Mutations in a nanobody modelled against a helix-turn-helix protein

The starting design is a 120-residue nanobody (VHH) that has no reliably defined position on its target, a helix-turn-helix type 11 domain-containing protein from Coriobacteriia. All structures and outcomes here are computational predictions, untested by experiment.

Target sequence: MPVTKREIADQLGVAKQTVVNYIDKLGLAPEHVTRVGKTDVLDDFAVSALAHALGKNVPPRMATTPSPEEPVADAAAPDPVIAALNGRIADLKEQNERLVAELAELRASRERELSDMRDQLDAANDRAAHLADRVAGIAERQQAMAALPWWKRGTFATKLLGSGSE

Starting design: QVQLQESGGGLVQPGGSLRLSCTASESILSMTTIGWYRQISGKERELVARIIILPDLLDYSDSVKGRFTITRDNTKNTVYLQMNSLKRGDTAVYYCNALTYINGLKQNIWGQGTQVTVSS

Computed backbone of the complex, before any changes:
Amino acid sequence: MPVTKREIADQLGVAKQTVVNYIDKLGLAPEHVTRVGKTDVLDDFAVSALAHALGKNVPPRMATTPSPEEPVADAAAPDPVIAALNGRIADLKEQNERLVAELAELRASRERELSDMRDQLDAANDRAAHLADRVAGIAERQQAMAALPWWKRGTFATKLLGSGSE
Amino acid sequence: QVQLQESGGGLVQPGGSLRLSCTASESILSMTTIGWYRQISGKERELVARIIILPDLLDYSDSVKGRFTITRDNTKNTVYLQMNSLKRGDTAVYYCNALTYINGLKQNIWGQGTQVTVSS
Repeated sequence: MPVTKREIADQLGVAKQTVVNYIDKLGLAPEHVTRVGKTDVLDDFAVSALAHALGKNVPPRMATTPSPEEPVADAAAPDPVIAALNGRIADLKEQNERLVAELAELRASRERELSDMRDQLDAANDRAAHLADRVAGIAERQQAMAALPWWKRGTFATKLLGSGSE
Repeated sequence: QVQLQESGGGLVQPGGSLRLSCTASESILSMTTIGWYRQISGKERELVARIIILPDLLDYSDSVKGRFTITRDNTKNTVYLQMNSLKRGDTAVYYCNALTYINGLKQNIWGQGTQVTVSS
């Protein structure tokens, strides 16, 4: 069921402008945001993506979720079997929501760990490249020294060595 | 400047499979989204599949759900599109696309495209 930007902002506890910014940041238009009249509405994927990007739980659908209980039924004295089954449904829904949130947290934690490992590898590769450049610069100075007259090279003949020094 | 290079397109029979690759010139972890669009002849470019990198969500068009799978290899800066159960209607030019922000400016990067033809 589509929801408005205002509705999802209220549900997630953020400003409407935050929702607008993240729709643009994540590139959710035009595939997941549809204009109905003067109002933009978001589909379930967009709502989920916004909630995950903002570190919030995915809210239940607001406008079209049919009530699974029979709200037009006489709520004062429901059949005890139906009441028990509705209680079990509510408990299972809560457990399902909790498990989904735990899975999302585990996935996010694993992705952060993998991202951190990649960053460390990239940093190590950058340091290695920098050291290689410094070693190459030393070798270039040694080669330049070897092209000098012998009296500028100190006591060693460097022409045959042509390598950098420490 | 980020560049995207596609490969893996070709001719395949209906019901067959192809795997597309897209390699980025920079880390795909720094991108907001990366994925695939296609242009069927005579139609506008449409989303096929993409990864929203954070928080790692997969976004498939309804026409390919259950048949196509998008994955990534962060160490090779490569995203893959495994296309199974291909139909004649999947014939299109497939473009790799990345959305990124450089110095706060939104940039939408496209590859040159690779042809996929499903024909008997």

Numbering is sequential along each chain and follows no antibody scheme. Mutations are always in the binder, and each variant is made from and compared with the template, the best design up to that point.

As a variant of the template, p.Thr32Arg with p.Thr33Ile in CDR1 and p.Leu58Tyr in CDR2 is predicted to be a weaker binder. All three side chains grow, but neither design docks convincingly, so contacts cannot explain the loss. The starting design remains the template.

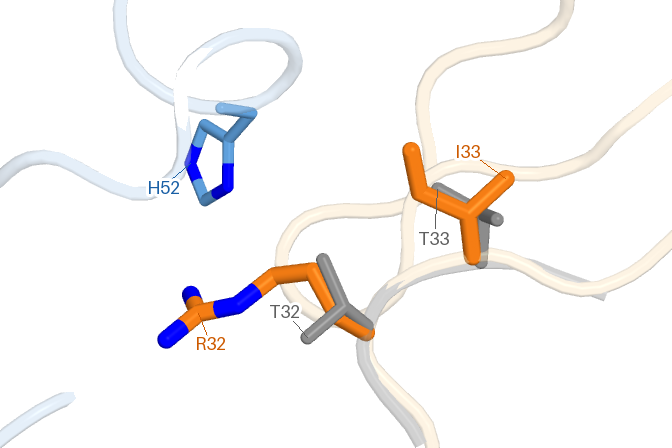
Binder p.Thr32Arg and p.Thr33Ile with target His52, the old binder overlaid on the new pose, showing old side chains in gray, new ones in orange and target residues in blue. Only one of the repeated predictions is pictured each time, with dashes for its possible hydrogen bonds; the description keeps to bonds found in a majority of the models.

Against the target, the p.Arg50Trp form is predicted to perform worse than the template. A large aromatic ring replaces a flexible positive side chain in CDR2. The pose stays uncertain, leaving the cause open, and Arg50 is retained.

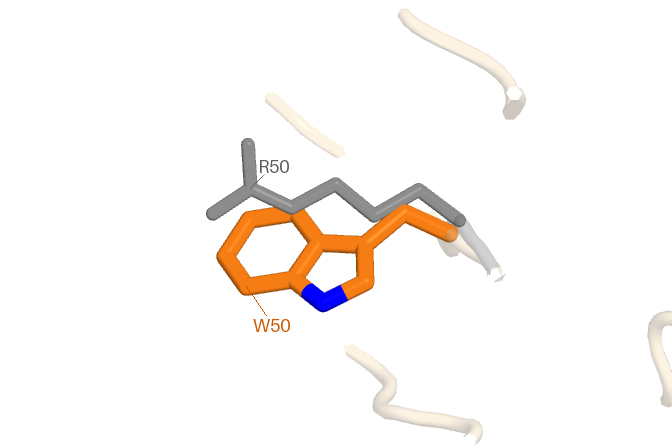
Binder p.Arg50Trp, the old binder overlaid on the new pose, with no target residue near enough to draw.

Binding-wise, the variant combining p.Arg50Thr, p.Leu58Pro and p.Tyr101Val is predicted to be impaired. It removes a charge and stiffens the backbone in CDR2, and takes an aromatic ring from CDR3. Again no dependable interface forms, and the mutations are dropped.

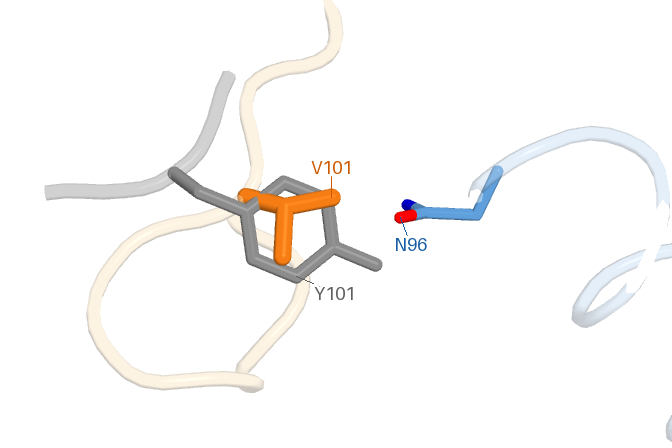
Binder p.Tyr101Val with target Asn96, the old binder overlaid on the new pose.

The combination of p.Leu57Arg, p.Tyr101Phe and p.Lys106Leu is expected to bind more weakly than the template. CDR2 gains a positive charge, while CDR3 loses a charge and a hydroxyl. With the placement still unresolved, no contact accounts for this, and the template stands.

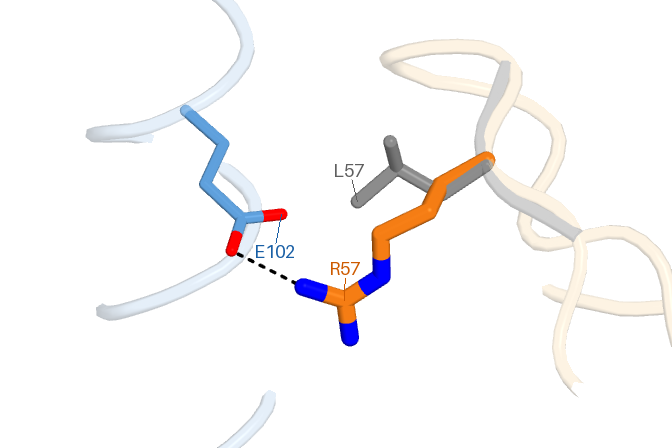
Binder p.Leu57Arg with target Glu102, the old binder overlaid on the new pose.

The p.Asp56Met and p.Leu57Met form is predicted to perform better than the template. A defined pose appears, in which CDR2 residue Met57 lies against Phe45, Ser48 and Ala49 on a target helix. Flexible, nonpolar methionine plausibly suits this patch of one ring and two small side chains. Met56 has no persistent partner, although losing the aspartate's charge could also matter. The pair becomes the template.

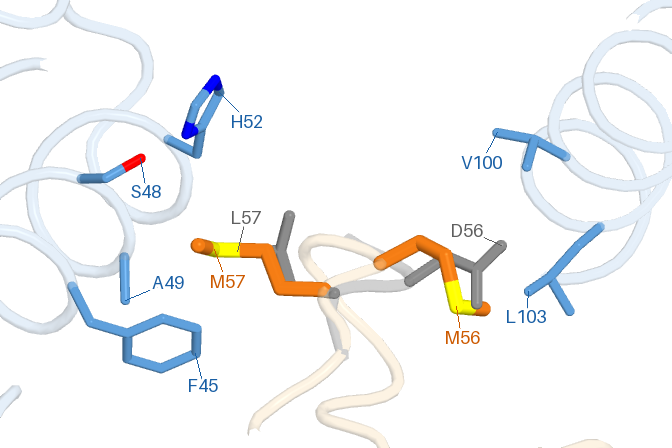
Binder p.Leu57Met and p.Asp56Met with target residues including Phe45, Ser48, Ala49 and His52, the old binder overlaid on the new pose.

Predicted binding of the p.Leu29Thr, p.Ile53Phe and p.Asp59Ala variant is severely impaired, and its pose is no longer defined. In the template, binder Leu29 and Ile53 make no lasting contact, whereas Asp59 in CDR2 hydrogen-bonds to target His32 and rests against that residue and Phe45. Alanine cannot form this bond, making it the likeliest cause, though it is not isolated here. All three are discarded.

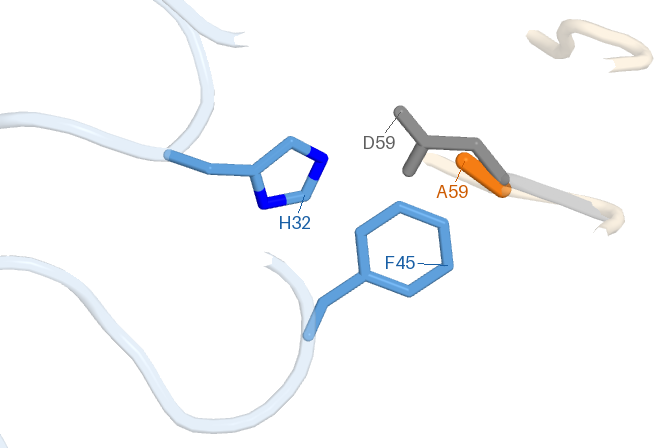
Binder p.Asp59Ala with target His32 and Phe45, the variant overlaid on the template's pose.

As a variant of the template, p.Ser30Gly with p.Tyr101Ser is a weaker binder in the model. Ser30 in CDR1 has no regular partner, but Tyr101 leans on target Lys25 and hydrogen-bonds to its backbone. Serine is probably too short to do the same, which may be why the docking becomes uncertain. The template is unchanged.

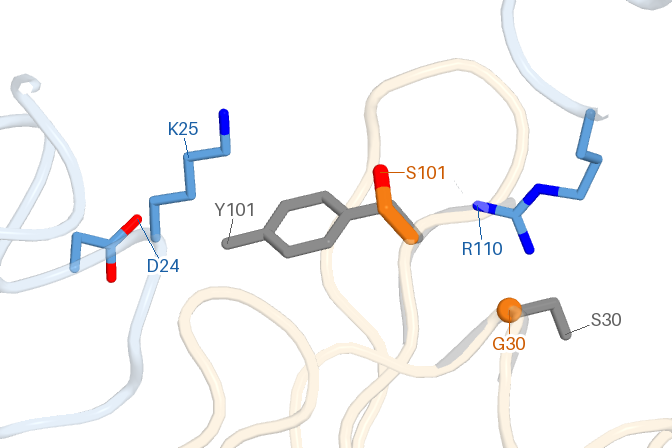
Binder p.Tyr101Ser and p.Ser30Gly with target Asp24, Lys25 and Arg110, the variant overlaid on the template's pose.

Against the target, the p.Asp59Glu form is predicted to perform far worse than the template. The charge is preserved and only a methylene is added, yet the pose that held Asp59 against target His32 and Phase45's ring is no longer supported. This suggests that the site is sensitive to side-chain length as well as chemistry. Asp59 stays.

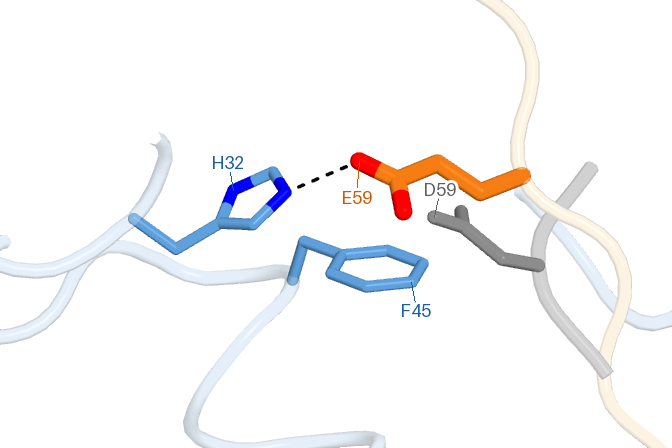
Binder p.Asp59Glu with target His32 and Phe45.

Binding-wise, the p.Ser30Thr variant is predicted to be essentially unchanged. Neither serine nor threonine engages the target consistently, so the added methyl appears to have nothing to act on. The template keeps Ser30.

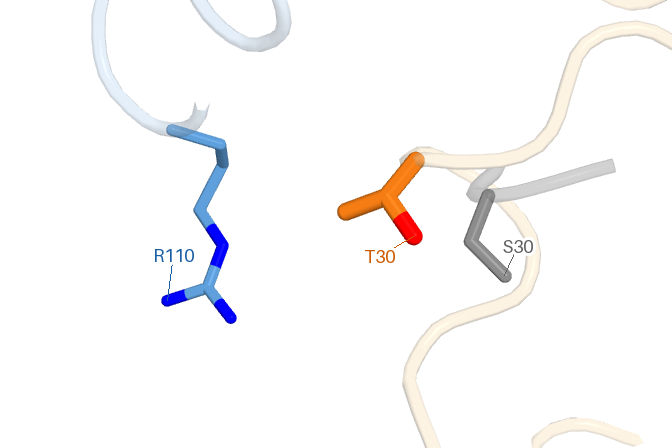
Binder p.Ser30Thr with target Arg110.

The combination of p.Ser30Gly, p.Leu54Arg and p.Tyr101Trp is predicted to be a stronger binder than the template. The pose shifts, and Trp101 keeps the hydrogen bond to the target Lys25 backbone while its larger ring covers both Lys25 and Asp24. In CDR2, Leu54 only grazes target Leu26 and Arg107, and Arg54 grazes just Leu26. Gly30 has no stable contact. The broader ring is a plausible contributor, but the mutations are not separated, and all three enter the template.

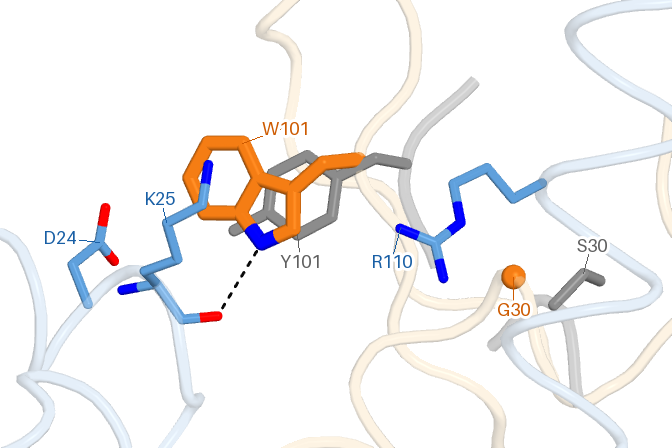
Binder p.Tyr101Trp and p.Ser30Gly with target Asp24, Lys25 and Arg110.

The p.Lys106Arg form is expected to perform worse than the template. Both side chains form a salt bridge from CDR3 to target Asp24. The pose moves, but the local contacts do not explain the decline, and the template keeps Lys106.

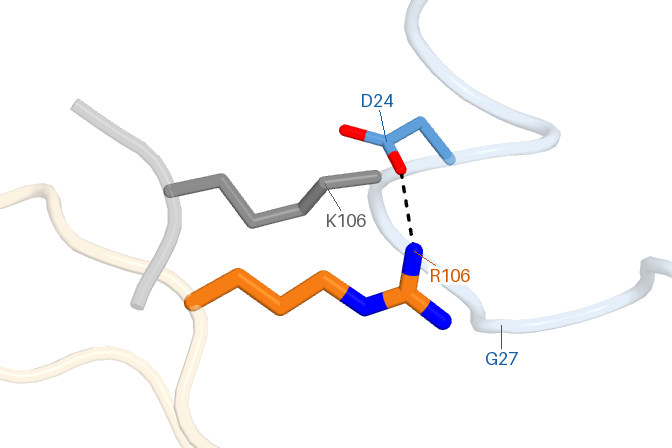
Binder p.Lys106Arg with target Asp24 and Gly27.

Predicted binding of the p.Pro55Val variant is improved. Pro55 in CDR2 sits on target Ala49, His52 and Ala53, and valine exchanges Ala49 for Leu26 as the pose shifts. Binder Ile52 now also meets target Leu26, and Arg54 lies along target Lys25 despite their like charges, while Trp101 loses its contacts with target Asp24 and Lys25. A compact branched side chain, on a backbone freed from the proline ring, may let CDR2 settle better around Leu26. Val55 is carried forward.

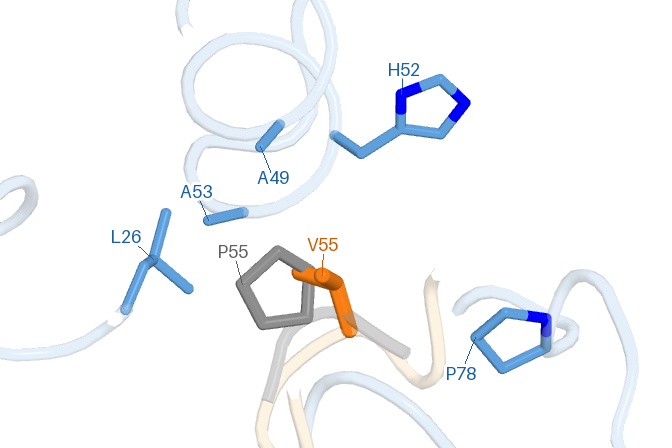
Binder p.Pro55Val with target residues including Leu26, Ala49, His52 and Ala53, the old binder overlaid on the new pose.

As a variant of the template, p.Val55Leu is predicted to be a much weaker binder. Leucine keeps the valine's partners, target Leu26, His52 and Ala53, and adds Ala49, but the pose moves and Arg54 no longer rests on target Lys25. The longer side chain may push the loop out of position, so touching more residues need not mean a better fit. Val55 is retained.

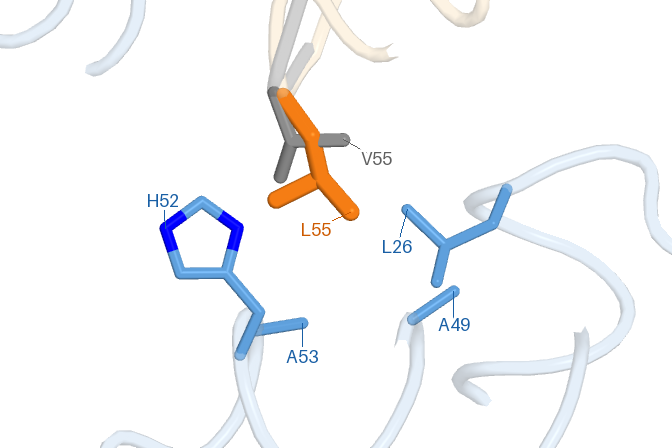
Binder p.Val55Leu with target Leu26, Ala49, His52 and Ala53, the old binder overlaid on the new pose.

Against the target, the p.Ile52Val and p.Arg54Trp form is computed to perform worse than the template. Binder Ile52 spans target Leu26 and Phe45, whereas the shorter valine reaches only Phe45. Arg54 contacts target Tyr22, Lys25 and Leu26, and tryptophan keeps only Leu26. In the shifted pose, Trp101 returns to target Lys25 and Val55 trades target Leu26 for Ala49. Hydrogen bonds are lost from binder Tyr37 to target Glu31 and from Lys106 to the target Asp24 backbone. Thinner packing around Leu26 may outweigh the relief of charge repulsion, and neither mutation is kept.

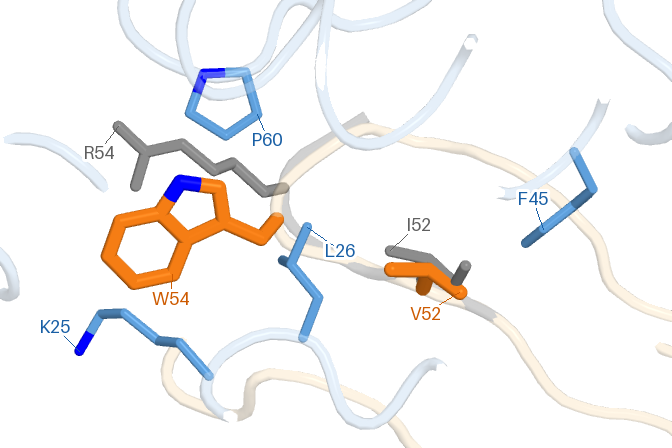
Binder p.Arg54Trp and p.Ile52Val with target residues including Lys25, Leu26 and Phe45, the old binder overlaid on the new pose.

Binding-wise, the variant with p.Ile102Val, p.Lys106Arg and p.Asn108His in CDR3 is predicted to be improved. Arg106 preserves the lysine's salt bridge and backbone hydrogen bond with target Asp24, and additionally packs against it. Positions 102 and 108 make no sustained contact before or after. Since p.Lys106Arg alone was unfavorable on an earlier template, the gain may depend on the changed pose or the accompanying mutations. All three join the template.

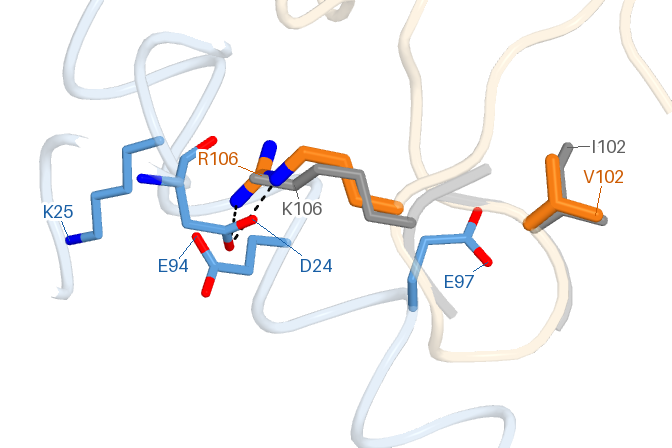
Binder p.Lys106Arg and p.Ile102Val with target Asp24, Lys25, Glu94 and Glu97.

The combination of p.Leu29Ile, p.Leu58Phe and p.Asp59Glu is predicted to bind far more weakly than the template. Position 29 loses marginal contact with target Asn86 and Ile89, and position 58 only brushes target Phe45 in either form. Glu59 retains the aspartate's hydrogen bond to target His32 and its packing on His32 and Phe45, so the contacts do not explain so large a drop. The earlier result for p.Asp59Glu alone makes it the main suspect. The variant is set aside.

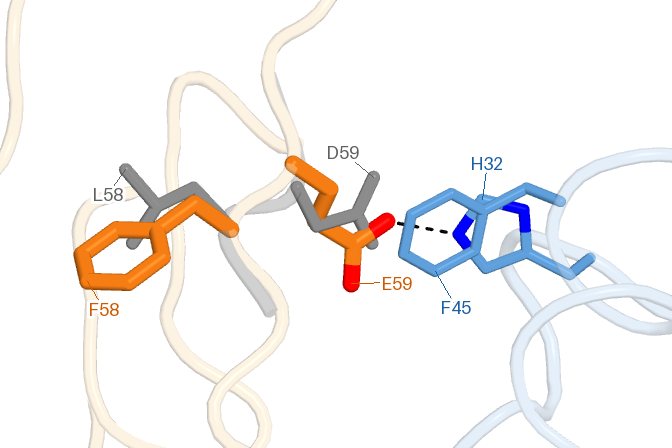
Binder p.Asp59Glu and p.Leu58Phe with target His32 and Phe45, the old binder overlaid on the new pose.

The best design overall carries p.Ser30Gly, p.Leu54Arg, p.Pro55Val, p.Asp56Met, p.Leu57Met, p.Tyr101Trp, p.Ile102Val, p.Lys106Arg and p.Asn108His. It is predicted to bind far better than the starting design, through a confidently modelled interface.

Final design: QVQLQESGGGLVQPGGSLRLSCTASESILGMTTIGWYRQISGKERELVARIIIRVMMLDYSDSVKGRFTITRDNTKNTVYLQMNSLKRGDTAVYYCNALTWVNGLRQHIWGQGTQVTVSS

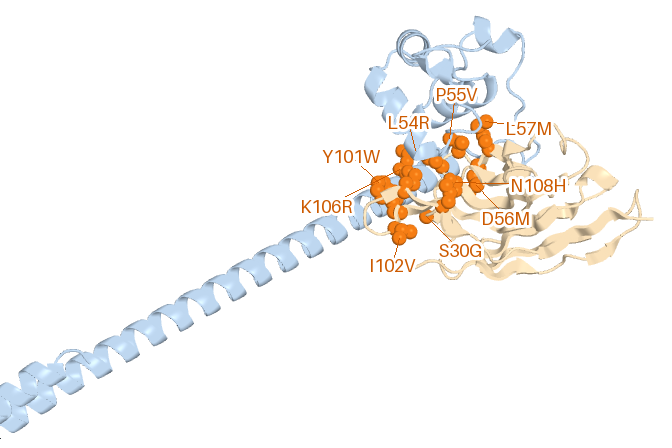
The final complex, with the target in pale blue, the binder in pale orange and side chains that differ from the start as orange spheres.

The predictions favor a binder whose CDR2 covers the target's largely nonpolar surface at Leu26, Phase45's ring, Ala49, His52 and Ala53. That means isoleucine at binder position 52, compact valine at 55 and flexible methionine at 57. Aspartate at 59 bonds to target His32, and arginine at 54 packs on target Tyr22 and Leu26 while hydrogen-bonding to Tyr22.

Polar partners surround this core. Binder Arg50 and framework Tyr37 engage target Glu31, against which binder Leu47 also packs, and a positive side chain at 106 pairs with target Asp24. Binder Glu26 and Lys65 form salt bridges with target Lys93 and Glu70, respectively, though neither is varied here. A large aromatic residue appears to suit position 101, but its partners depend on the pose and end as target Glu94 and Glu97.

The clearest changes to avoid are glutamate at 59 and leucine at 55, each only one carbon larger than the favored residue. With less certainty, the predictions also discourage replacing Arg50, shrinking position 59 or 101, and pairing valine at 52 with tryptophan at 54.